The target is a bacterial RiboL-PSP-HEPN domain-containing protein.

Target sequence: MMHNEEVNLSIEDCRQEMTRLKALIEVVGAMSPVSNFLTKYAAVRCCGTLEQGYKSIIADYYEQFSDQLVSFISTHVRESSKNPSLANICKILNAFDEDKCKLFKEKLQQLESGSMVKQSLDSINKVRNNVAHGIDISMSFNEIVEHFERALKILECLDLVLH

Starting nanobody, numbered sequentially along the chain: EVQLVESGGGLVQPGGSLRLSCTASGMISYILFMGWYRQAPGNQRELAATIFSGGLAFYADSVKGRFTISRDKNTVYLQMNSLKPEDTAVYYCHLVERVSPTEYESYWGQGTQVTVSS

Here is the predicted structure of the unmutated complex.
């Protein structure tokens, strides 16, 4: 459970939608062309949840310090087009604070499965980019959800240093 | 306690330039950001510019392109170019400090008058 309650709710909404998609894929069959479209949607939806999650964690933290900065921070962070890569997250953090990216990476390094978390985040970003560019994907629905659940640790680490 | 000392205000003609500075002294744990607010008579205090510890700078639309904020350690500067009569105000230095992981403090300078008049 993260300190950022809106992000907790957003993650749970995504999980419930994935549960409904899994049930539908089981009904229509994994080899159905419909399952292919549902799998592509799942990739976009999961990556979008990670993106909105990291942006909300950062923006909510910095918006607390001045009412007159809220619009600026929202434009710079929430409305940016930056996918949820470690490089983009740290680029945004370093704009505000020299030490936050370092602390975030230290929390990630302390995870027993930290390299798998980074790998899953990279996989989600890649599959979402392929869908966006009309490139077929070979990743199954279950693999997407597994990568999503693992990549959620990125948000947990970020929440630990920004709350 | 942190003390903020401003300087650089004055009287200038339209189109002129001024450079404000503000030095923070005392025991400072960590500066989150420093900036400049301004207040004209009869108006609310408005944020003109802010610079975060990482270098990200904010400017109000009314000063964007004309003012430049910068910081060197505990001193923040506001370079004000192409000054207009509507820039006339008392300019206040502002600092937000992180005192502990969950505690923040806000400090204000005494203000420095900037008057732009022909």
């Amino acid at each position: 459970m993260m300190h950022n309650e809106e992000v907790n709710l957003s993650i749970e909404d995504c999980r419930q939608e994935m549960t409904r998609l899994k049930a539908l894929i089981e009904v229509v069959g994994a080899m159905s062309p419909v399952s292919n479209f549902l799998t592509k949607y799942a990739a976009v939806r999961c990556c979008g949840t990670l993106e909105q999650g990291y942006k909300s964690i950062i923006a909510d933290y910095y918006e607390q310090f001045s009412d007159q900065l809220v619009s600026f921070i929202s434009t710079h962070v929430r409305e940016s087009s930056k996918n949820p890569s470690l490089a983009n997250i740290c680029k945004i953090l370093n704009a505000f604070d020299e030490d936050k990216c370092k602390l975030f990476k230290e929390k990630l390094q302390q995870l027993e499965s930290g390299s798998m978390v980074k790998q899953s985040l990279d996989s989600i970003n890649k599959v979402r980019n392929n869908v966006a560019h009309g490139i077929d994907i070979s990743m199954s629905f279950n693999e997407i959800v597994e990568h999503f659940e693992r990549a959620l640790k990125i948000l947990e680490c970020l929440d630990l240093v920004l709350h | 306690e942190v003390q903020l000392v401003e300087s650089g205000g004055g009287l200038v003609q339209p189109g002129g330039s001024l450079r404000l500075s503000c030095t923070a002294s005392g025991m400072i744990s960590y500066i989150l950001f420093m900036g400049w607010y301004r207040q004209a008579p009869g108006n609310q205090r408005e944020l003109a510019a802010t610079i975060f510890s990482g270098g990200l700078a904010f400017y109000a639309d009314s000063v964007k392109g004309r003012f430049t904020i910068s910081r060197d350690k505990n001193t923040v500067y506001l370079q004000m170019n192409s000054l207009k009569p509507e820039d006339t105000a008392v300019y206040y230095c502002h600092l937000v400090e992180r005192v502990s992981p969950t505690e923040y403090e806000s400090y204000w300078g005494q203000g420095t008058q900037v008057t732009v008049s022909s």

All the structures and binding effects described here are computed, and none has been measured.

## Trial 1: S53R/S106G

We begin with S53R in CDR2 and S106G in CDR3, and the pair is predicted to bind better than the starting design. Arg53 keeps serine's backbone hydrogen bond to target Phe96, lies against Asp97, and forms salt bridges with Asp97 and Asp99. Meanwhile, binder Arg98 gives up its own bridge to Asp97. Position 106 has no lasting target contact either way. Arginine suits this acidic patch, but we cannot tell which edit helps. Both carry forward into our reference, the best design so far.

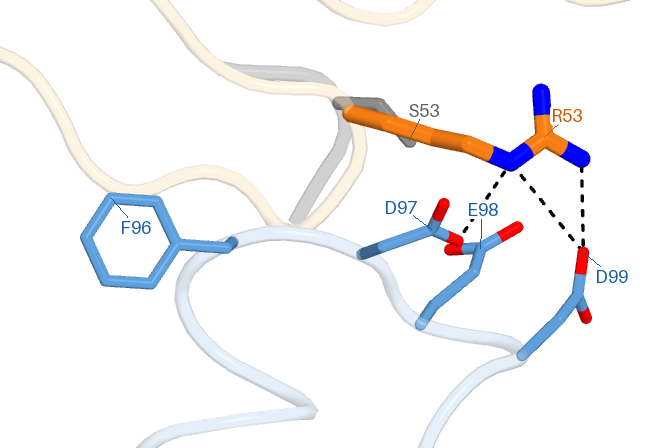
S53R beside target Phe96, Asp97, Glu98 and Asp99, with the old side chain gray, the new one orange and the target's residues blue. Only one of the repeated predictions is pictured each time, with dashes for its possible hydrogen bonds; some don't hold up in repeat predictions, and the text doesn't count them.

## Trial 2: G54D/L56T

With G54D/L56T, both in CDR2, the predicted effect is strongly negative. In the reference, Gly54 and Leu56 make backbone hydrogen bonds to target Phe96 and Ala95, respectively, and the leucine nestles against Phe72, His76, Ala95 and Phe96. The variant has no reliable placement on the target. Aspartate may crowd the paired backbones, and threonine offers less hydrophobic surface, so either could be responsible. We keep the reference.

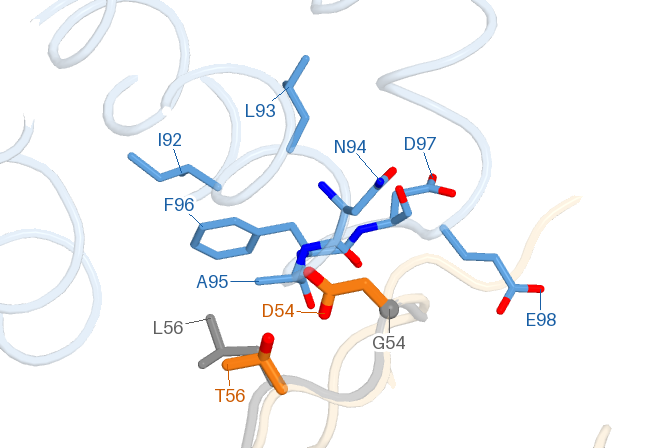
G54D/L56T laid onto the reference pose, near target Ala95, Phe96 and Asp97.

## Trial 3: F58L

F58L, at the end of CDR2, leaves predicted binding about the same. The phenylalanine rests on target Leu69 and Phe72, whereas leucine touches Phe72 and His76. Binder Leu47 picks up Phe72 as Leu56 lets it go, and Phe52 reaches target Ile73. This hydrophobic face seems able to redistribute its packing without a ring at 58. The reference retains Phe58.

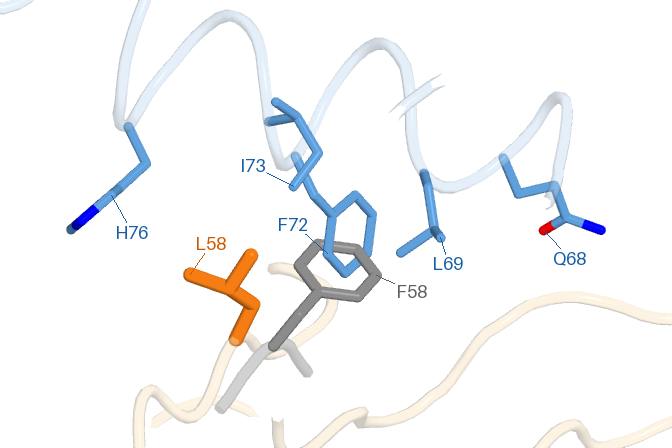
F58L among target Leu69, Phe72 and His76.

## Trial 4: Y30H

Y30H, in CDR1, is predicted to bind more tightly. Tyrosine lies against target Asp97 and hydrogen-bonds to it and to Asp99, while the smaller histidine keeps only the bond to Asp97. Elsewhere, binder Phe52 gains target Ile73, binder Tyr104 bonds to the backbone of target Gln64, and binder Arg98 is no longer close to the like charge of target Lys100. The benefit may come from these wider adjustments, since position 30 itself loses contact. His30 joins the reference.

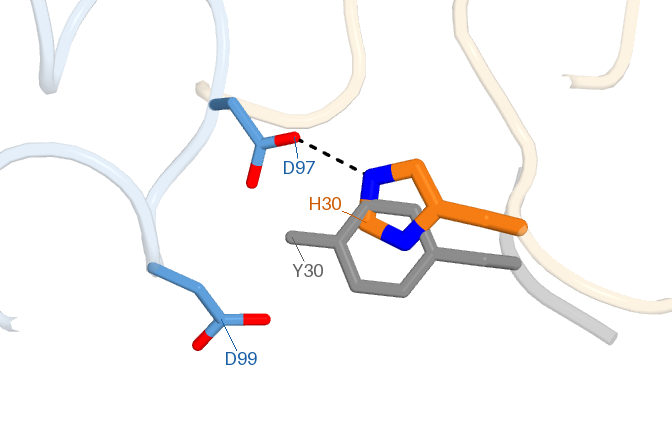
Y30H next to target Asp97 and Asp99.

## Trial 5: G54E

Back in CDR2, G54E is predicted to bind far more weakly. The reference's glycine bonds to the backbone of target Phe96, but with glutamate no dependable pose emerges. This single edit shows how sensitive the position is. Glycine probably permits a close approach or a backbone shape that glutamate cannot match, and nearby target Asp97 and Glu98 could add repulsion. Gly54 stays.

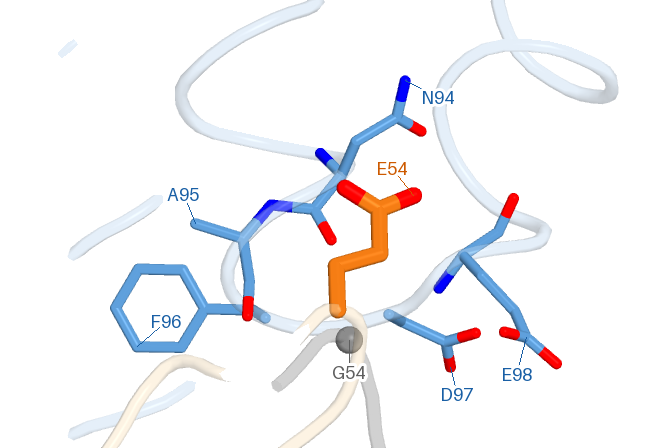
G54E laid onto the reference pose, alongside target Asn94 through Glu98.

## Trial 6: G54R

G54R puts the opposite charge there, and the predicted effect is again strongly negative. Arginine preserves the backbone bond to target Phe96 and spreads across Ala95 through Glu98. Despite some new contacts elsewhere, its CDR2 neighbors suffer: binder Gly55 loses a backbone bond to target Ala95, Arg53 its bridge to Asp99, and Phe52 its contact with Ile73. Since both charges fare badly, the likelier problem is fitting a side chain here at all. The reference is unchanged.

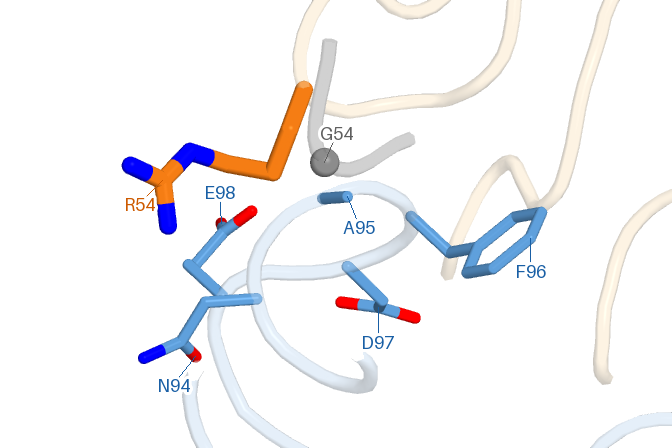
G54R with target Ala95, Phe96, Asp97 and Glu98.

## Trial 7: H30K/F58D

Combining H30K in CDR1 with F58D in CDR2 gives a variant predicted to bind much worse. It has no trustworthy pose to compare with His30's hydrogen bond to target Asp97 or Phe58's packing on Leu69 and Phe72. Burying aspartate against those hydrophobic residues would be costly, though the lysine may also contribute. Neither edit is kept.

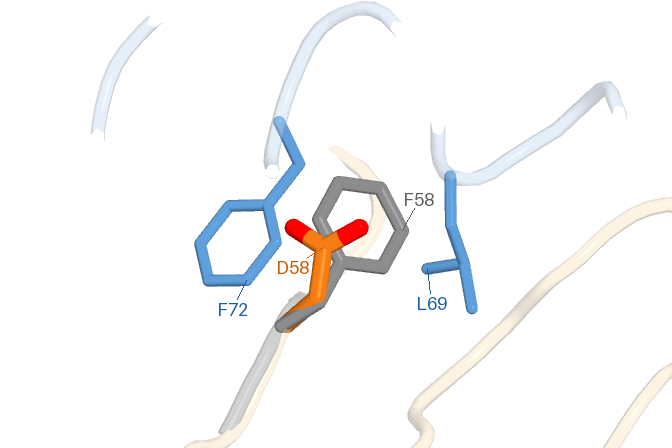
F58D laid onto the reference pose, facing target Leu69 and Phe72.

## Trial 8: Y104H

For Y104H, in CDR3, the predicted effect is roughly neutral. Both rings sit against target Phe65, and the hydrogen bond shifts from the backbone of target Gln64 to Tyr61. A flat ring with a polar group appears to serve in either form. We continue with Tyr104.

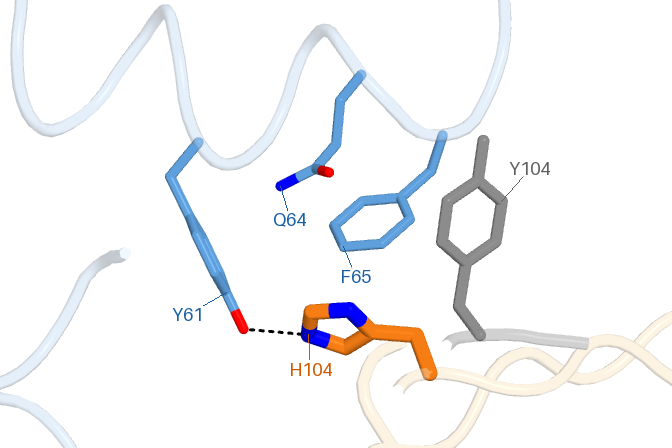
Y104H near target Tyr61, Gln64 and Phe65.

## Trial 9: F52K/G54S

The CDR2 pair F52K/G54S is predicted to bind far worse. In the reference, Phe52 sits among target Tyr62, Phe72, Ile73 and Phe96, and Gly54 bonds to Phe96's backbone. The variant's position on the target is uncertain. Lysine would bring charge into an aromatic cluster, and even serine may be too large at 54, but we cannot separate the effects. Both edits are dropped.

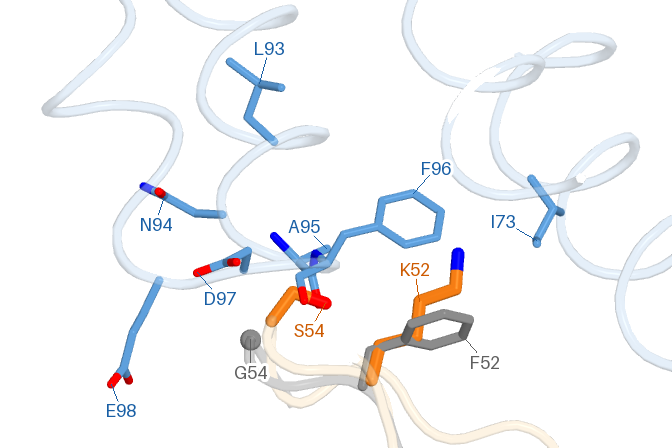
F52K/G54S laid onto the reference pose, near target Ile73, Ala95 and Phe96.

## Trial 10: G54N/F58Y

G54N/F58Y, also in CDR2, has a large negative predicted effect. No convincing pose remains to show whether position 54 still bonds to target Phe96, or 58 still covers Leu69 and Phe72. Tyrosine adds only a hydroxyl, so the earlier glycine replacements make asparagine the stronger suspect, although neither edit is isolated. The reference stands.

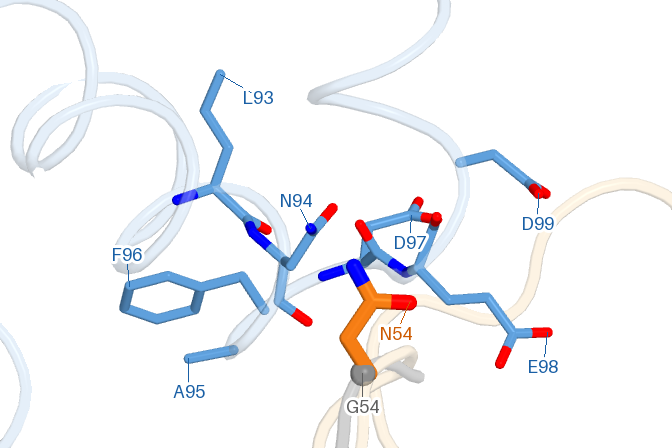
G54N laid onto the reference pose, beside target Ala95, Phe96 and Asp97.

## Trial 11: L32A/L56I

Next come L32A in CDR1 and L56I in CDR2, together predicted to bind much more weakly. Alanine falls short of target Phe65, which Leu32 covers. Isoleucine keeps all of Leu56's partners, including the backbone bond to target Ala95. Alongside some gains elsewhere, binder Phe33 and Thr50 lose target Leu69, and Phe52 loses Ile73. Hydrophobic packing seems to loosen, whether through alanine's smaller size, isoleucine's branching or both. Both leucines stay.

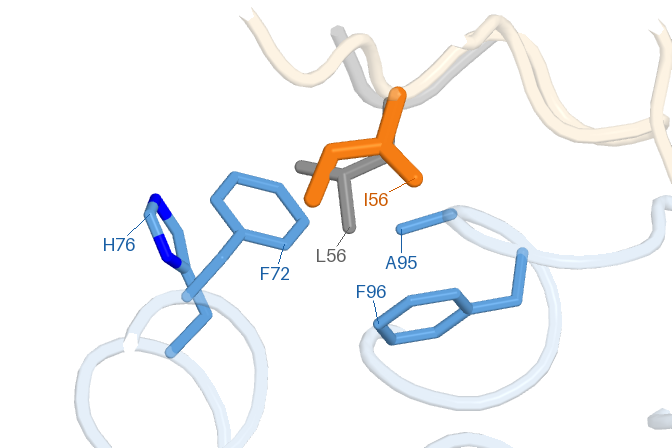
L56I against target Phe72, His76, Ala95 and Phe96.

## Trial 12: F52Y/L56R

With F52Y/L56R in CDR2, the design is predicted to bind far worse. Phe52 and Leu56 normally share target Phe72 and Phe96, and the variant cannot be placed with confidence. Adding a hydroxyl and a long, charged side chain to this largely nonpolar patch plausibly disrupts it, though each edit's share is unknown. We keep neither.

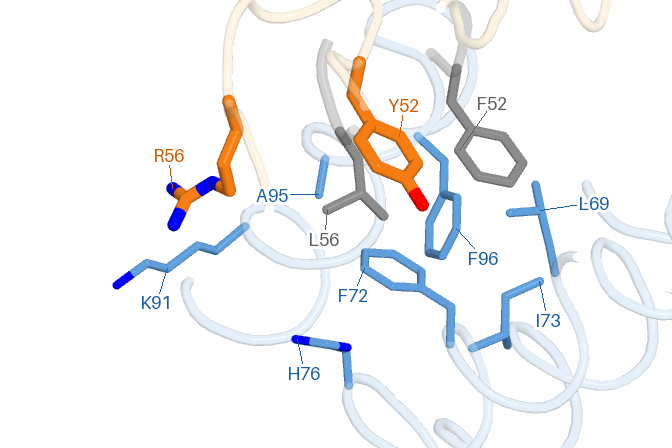
F52Y/L56R with target Phe72, Ile73, His76, Ala95 and Phe96.

## Trial 13: R53L

R53L, in CDR2, makes little difference to predicted binding. Leucine retains the backbone bond to target Phe96 and the packing on Asp97, while the salt bridges to Asp97 and Asp99 disappear. Those bridges therefore seem to add little, perhaps because water competes for the charges. If position 53 helped in the first trial, packing is the likelier reason. Arg53 remains in the reference.

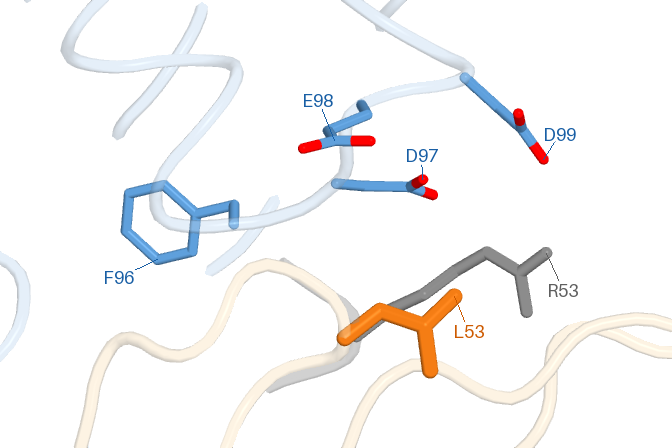
R53L beside target Phe96, Asp97, Glu98 and Asp99.

## Trial 14: L32D

The predicted effect of L32D, in CDR1, is negative. Like leucine, aspartate touches target Phe65, and it adds packing and a hydrogen bond with Tyr61, plus a salt bridge to Lys100. However, it also approaches negatively charged target Asp97, while binder Gly55, Thr50 and Phe52 lose their contacts with target Ala95, Leu69 and Ile73, respectively. The new polar contacts apparently cannot repay the cost of a charge on this aromatic surface. Leu32 is retained.

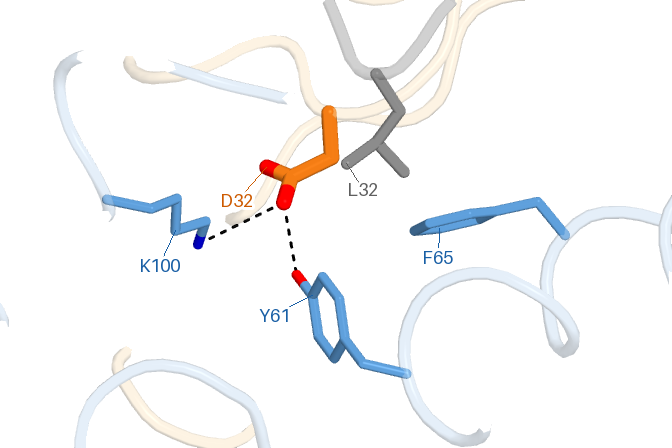
L32D among target Tyr61, Phe65 and Lys100.

## Trial 15: H30K/Y104L

H30K in CDR1, this time with Y104L in CDR3, is predicted to bind far more weakly. Lysine replaces histidine's hydrogen bond to target Asp97 with a salt bridge, but sits near positively charged target Lys100. Leucine still touches target Phe65 but lacks tyrosine's bond to the Gln64 backbone. Repulsion, loss of the polar ring, or both could explain the result. The reference holds.

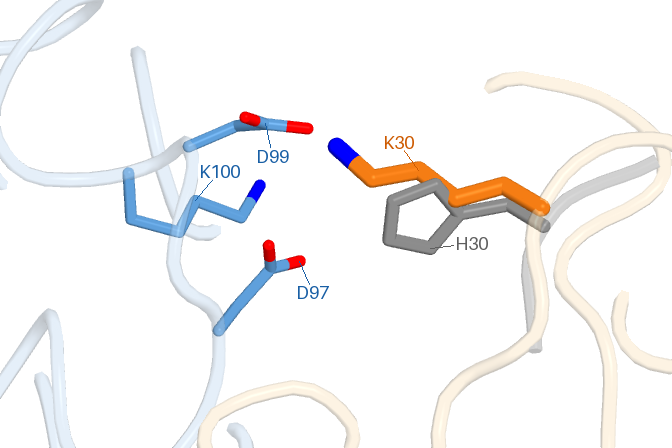
H30K near target Asp97, Asp99 and Lys100.

## Trial 16: F52I/P101D

For F52I in CDR2 with P101D in CDR3, the predicted effect is strongly negative, and no reliable pose results. Isoleucine is hydrophobic but may not fill the space that Phe52 occupies among target Tyr62, Phe72, Ile73 and Phe96. Pro101 only grazes target His163, yet replacing it could alter the shape of CDR3. Neither edit carries forward.

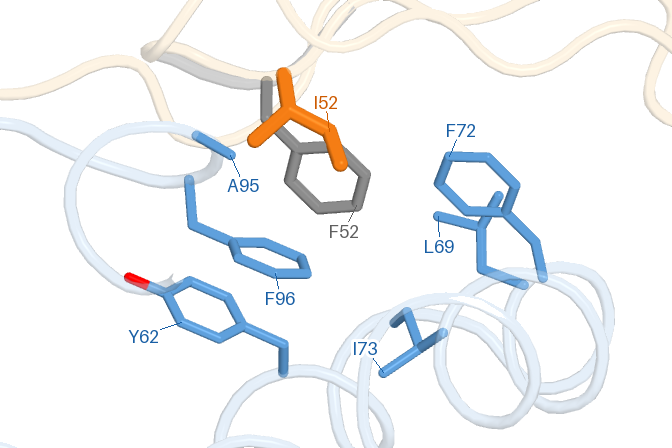
F52I among target Tyr62, Phe72, Ile73 and Phe96.

## Trial 17: V96K/T102G

The CDR3 pair V96K/T102G is predicted to bind better. Binder Val96 scarcely reaches target Phe65, whereas lysine lies against it, presumably using the nonpolar part of its long side chain. Thr102 has no persistent target contact, and glycine just brushes target His163. Binder Tyr104 loses its bond to target Gln64. Fuller coverage of Phe65 or a more flexible loop could account for the gain, and both edits enter the reference.

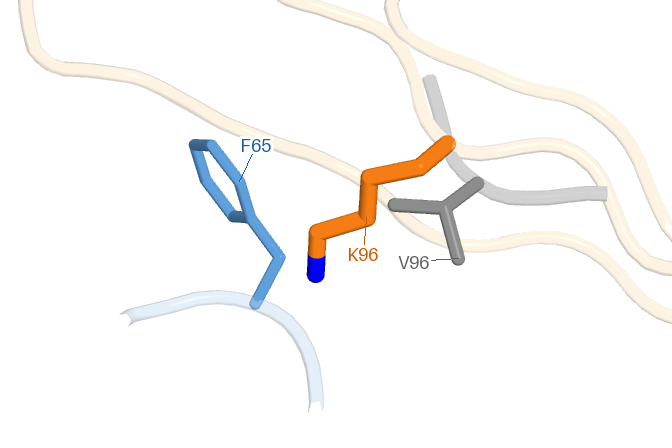
V96K next to target Phe65.

## What the target wants

The best design carries Y30H/S53R/V96K/T102G/S106G. It has a confidently modelled interface and is predicted to bind far better than the start.

Final sequence: EVQLVESGGGLVQPGGSLRLSCTASGMISHILFMGWYRQAPGNQRELAATIFRGGLAFYADSVKGRFTISRDKNTVYLQMNSLKPEDTAVYYCHLKERVSPGEYEGYWGQGTQVTVSS

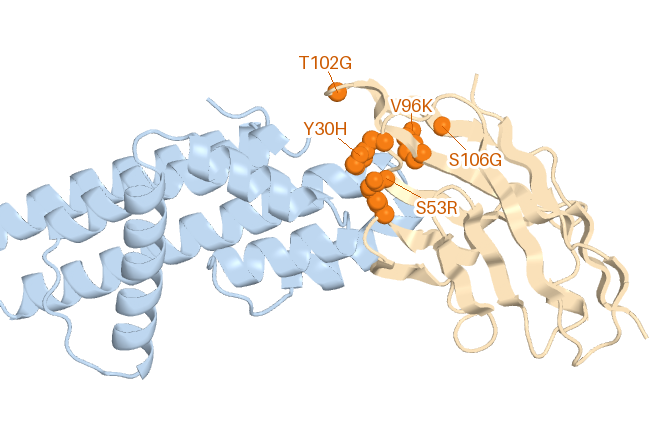
The final complex, with the target pale blue, the binder pale orange and the side chains that differ from the start as orange spheres.

The predictions favor a binder that covers the target's hydrophobic helical surface and pairs backbones with its Ala95 and Phe96. CDR2 does much of this, with phenylalanine at 52, glycine at 54, leucine at 56, and phenylalanine or leucine at 58, supported by Leu47 and Thr50 on target Leu69. Around target Phe65, the favored binder residues are Leu32, Phe33, a polar ring at 104, and Lys96, tested only together with Gly102. Beside target Asp97, histidine is preferred to tyrosine at binder position 30, and either arginine or leucine serves at 53.

Above all, the predictions argue against replacing Gly54. They also disfavor aspartate at 32 and, on the weaker evidence of paired edits, charges at 52, 56 or 58 and lysine at 30. New salt bridges appear to be a poor trade whenever they disturb the hydrophobic packing or the backbone pairing.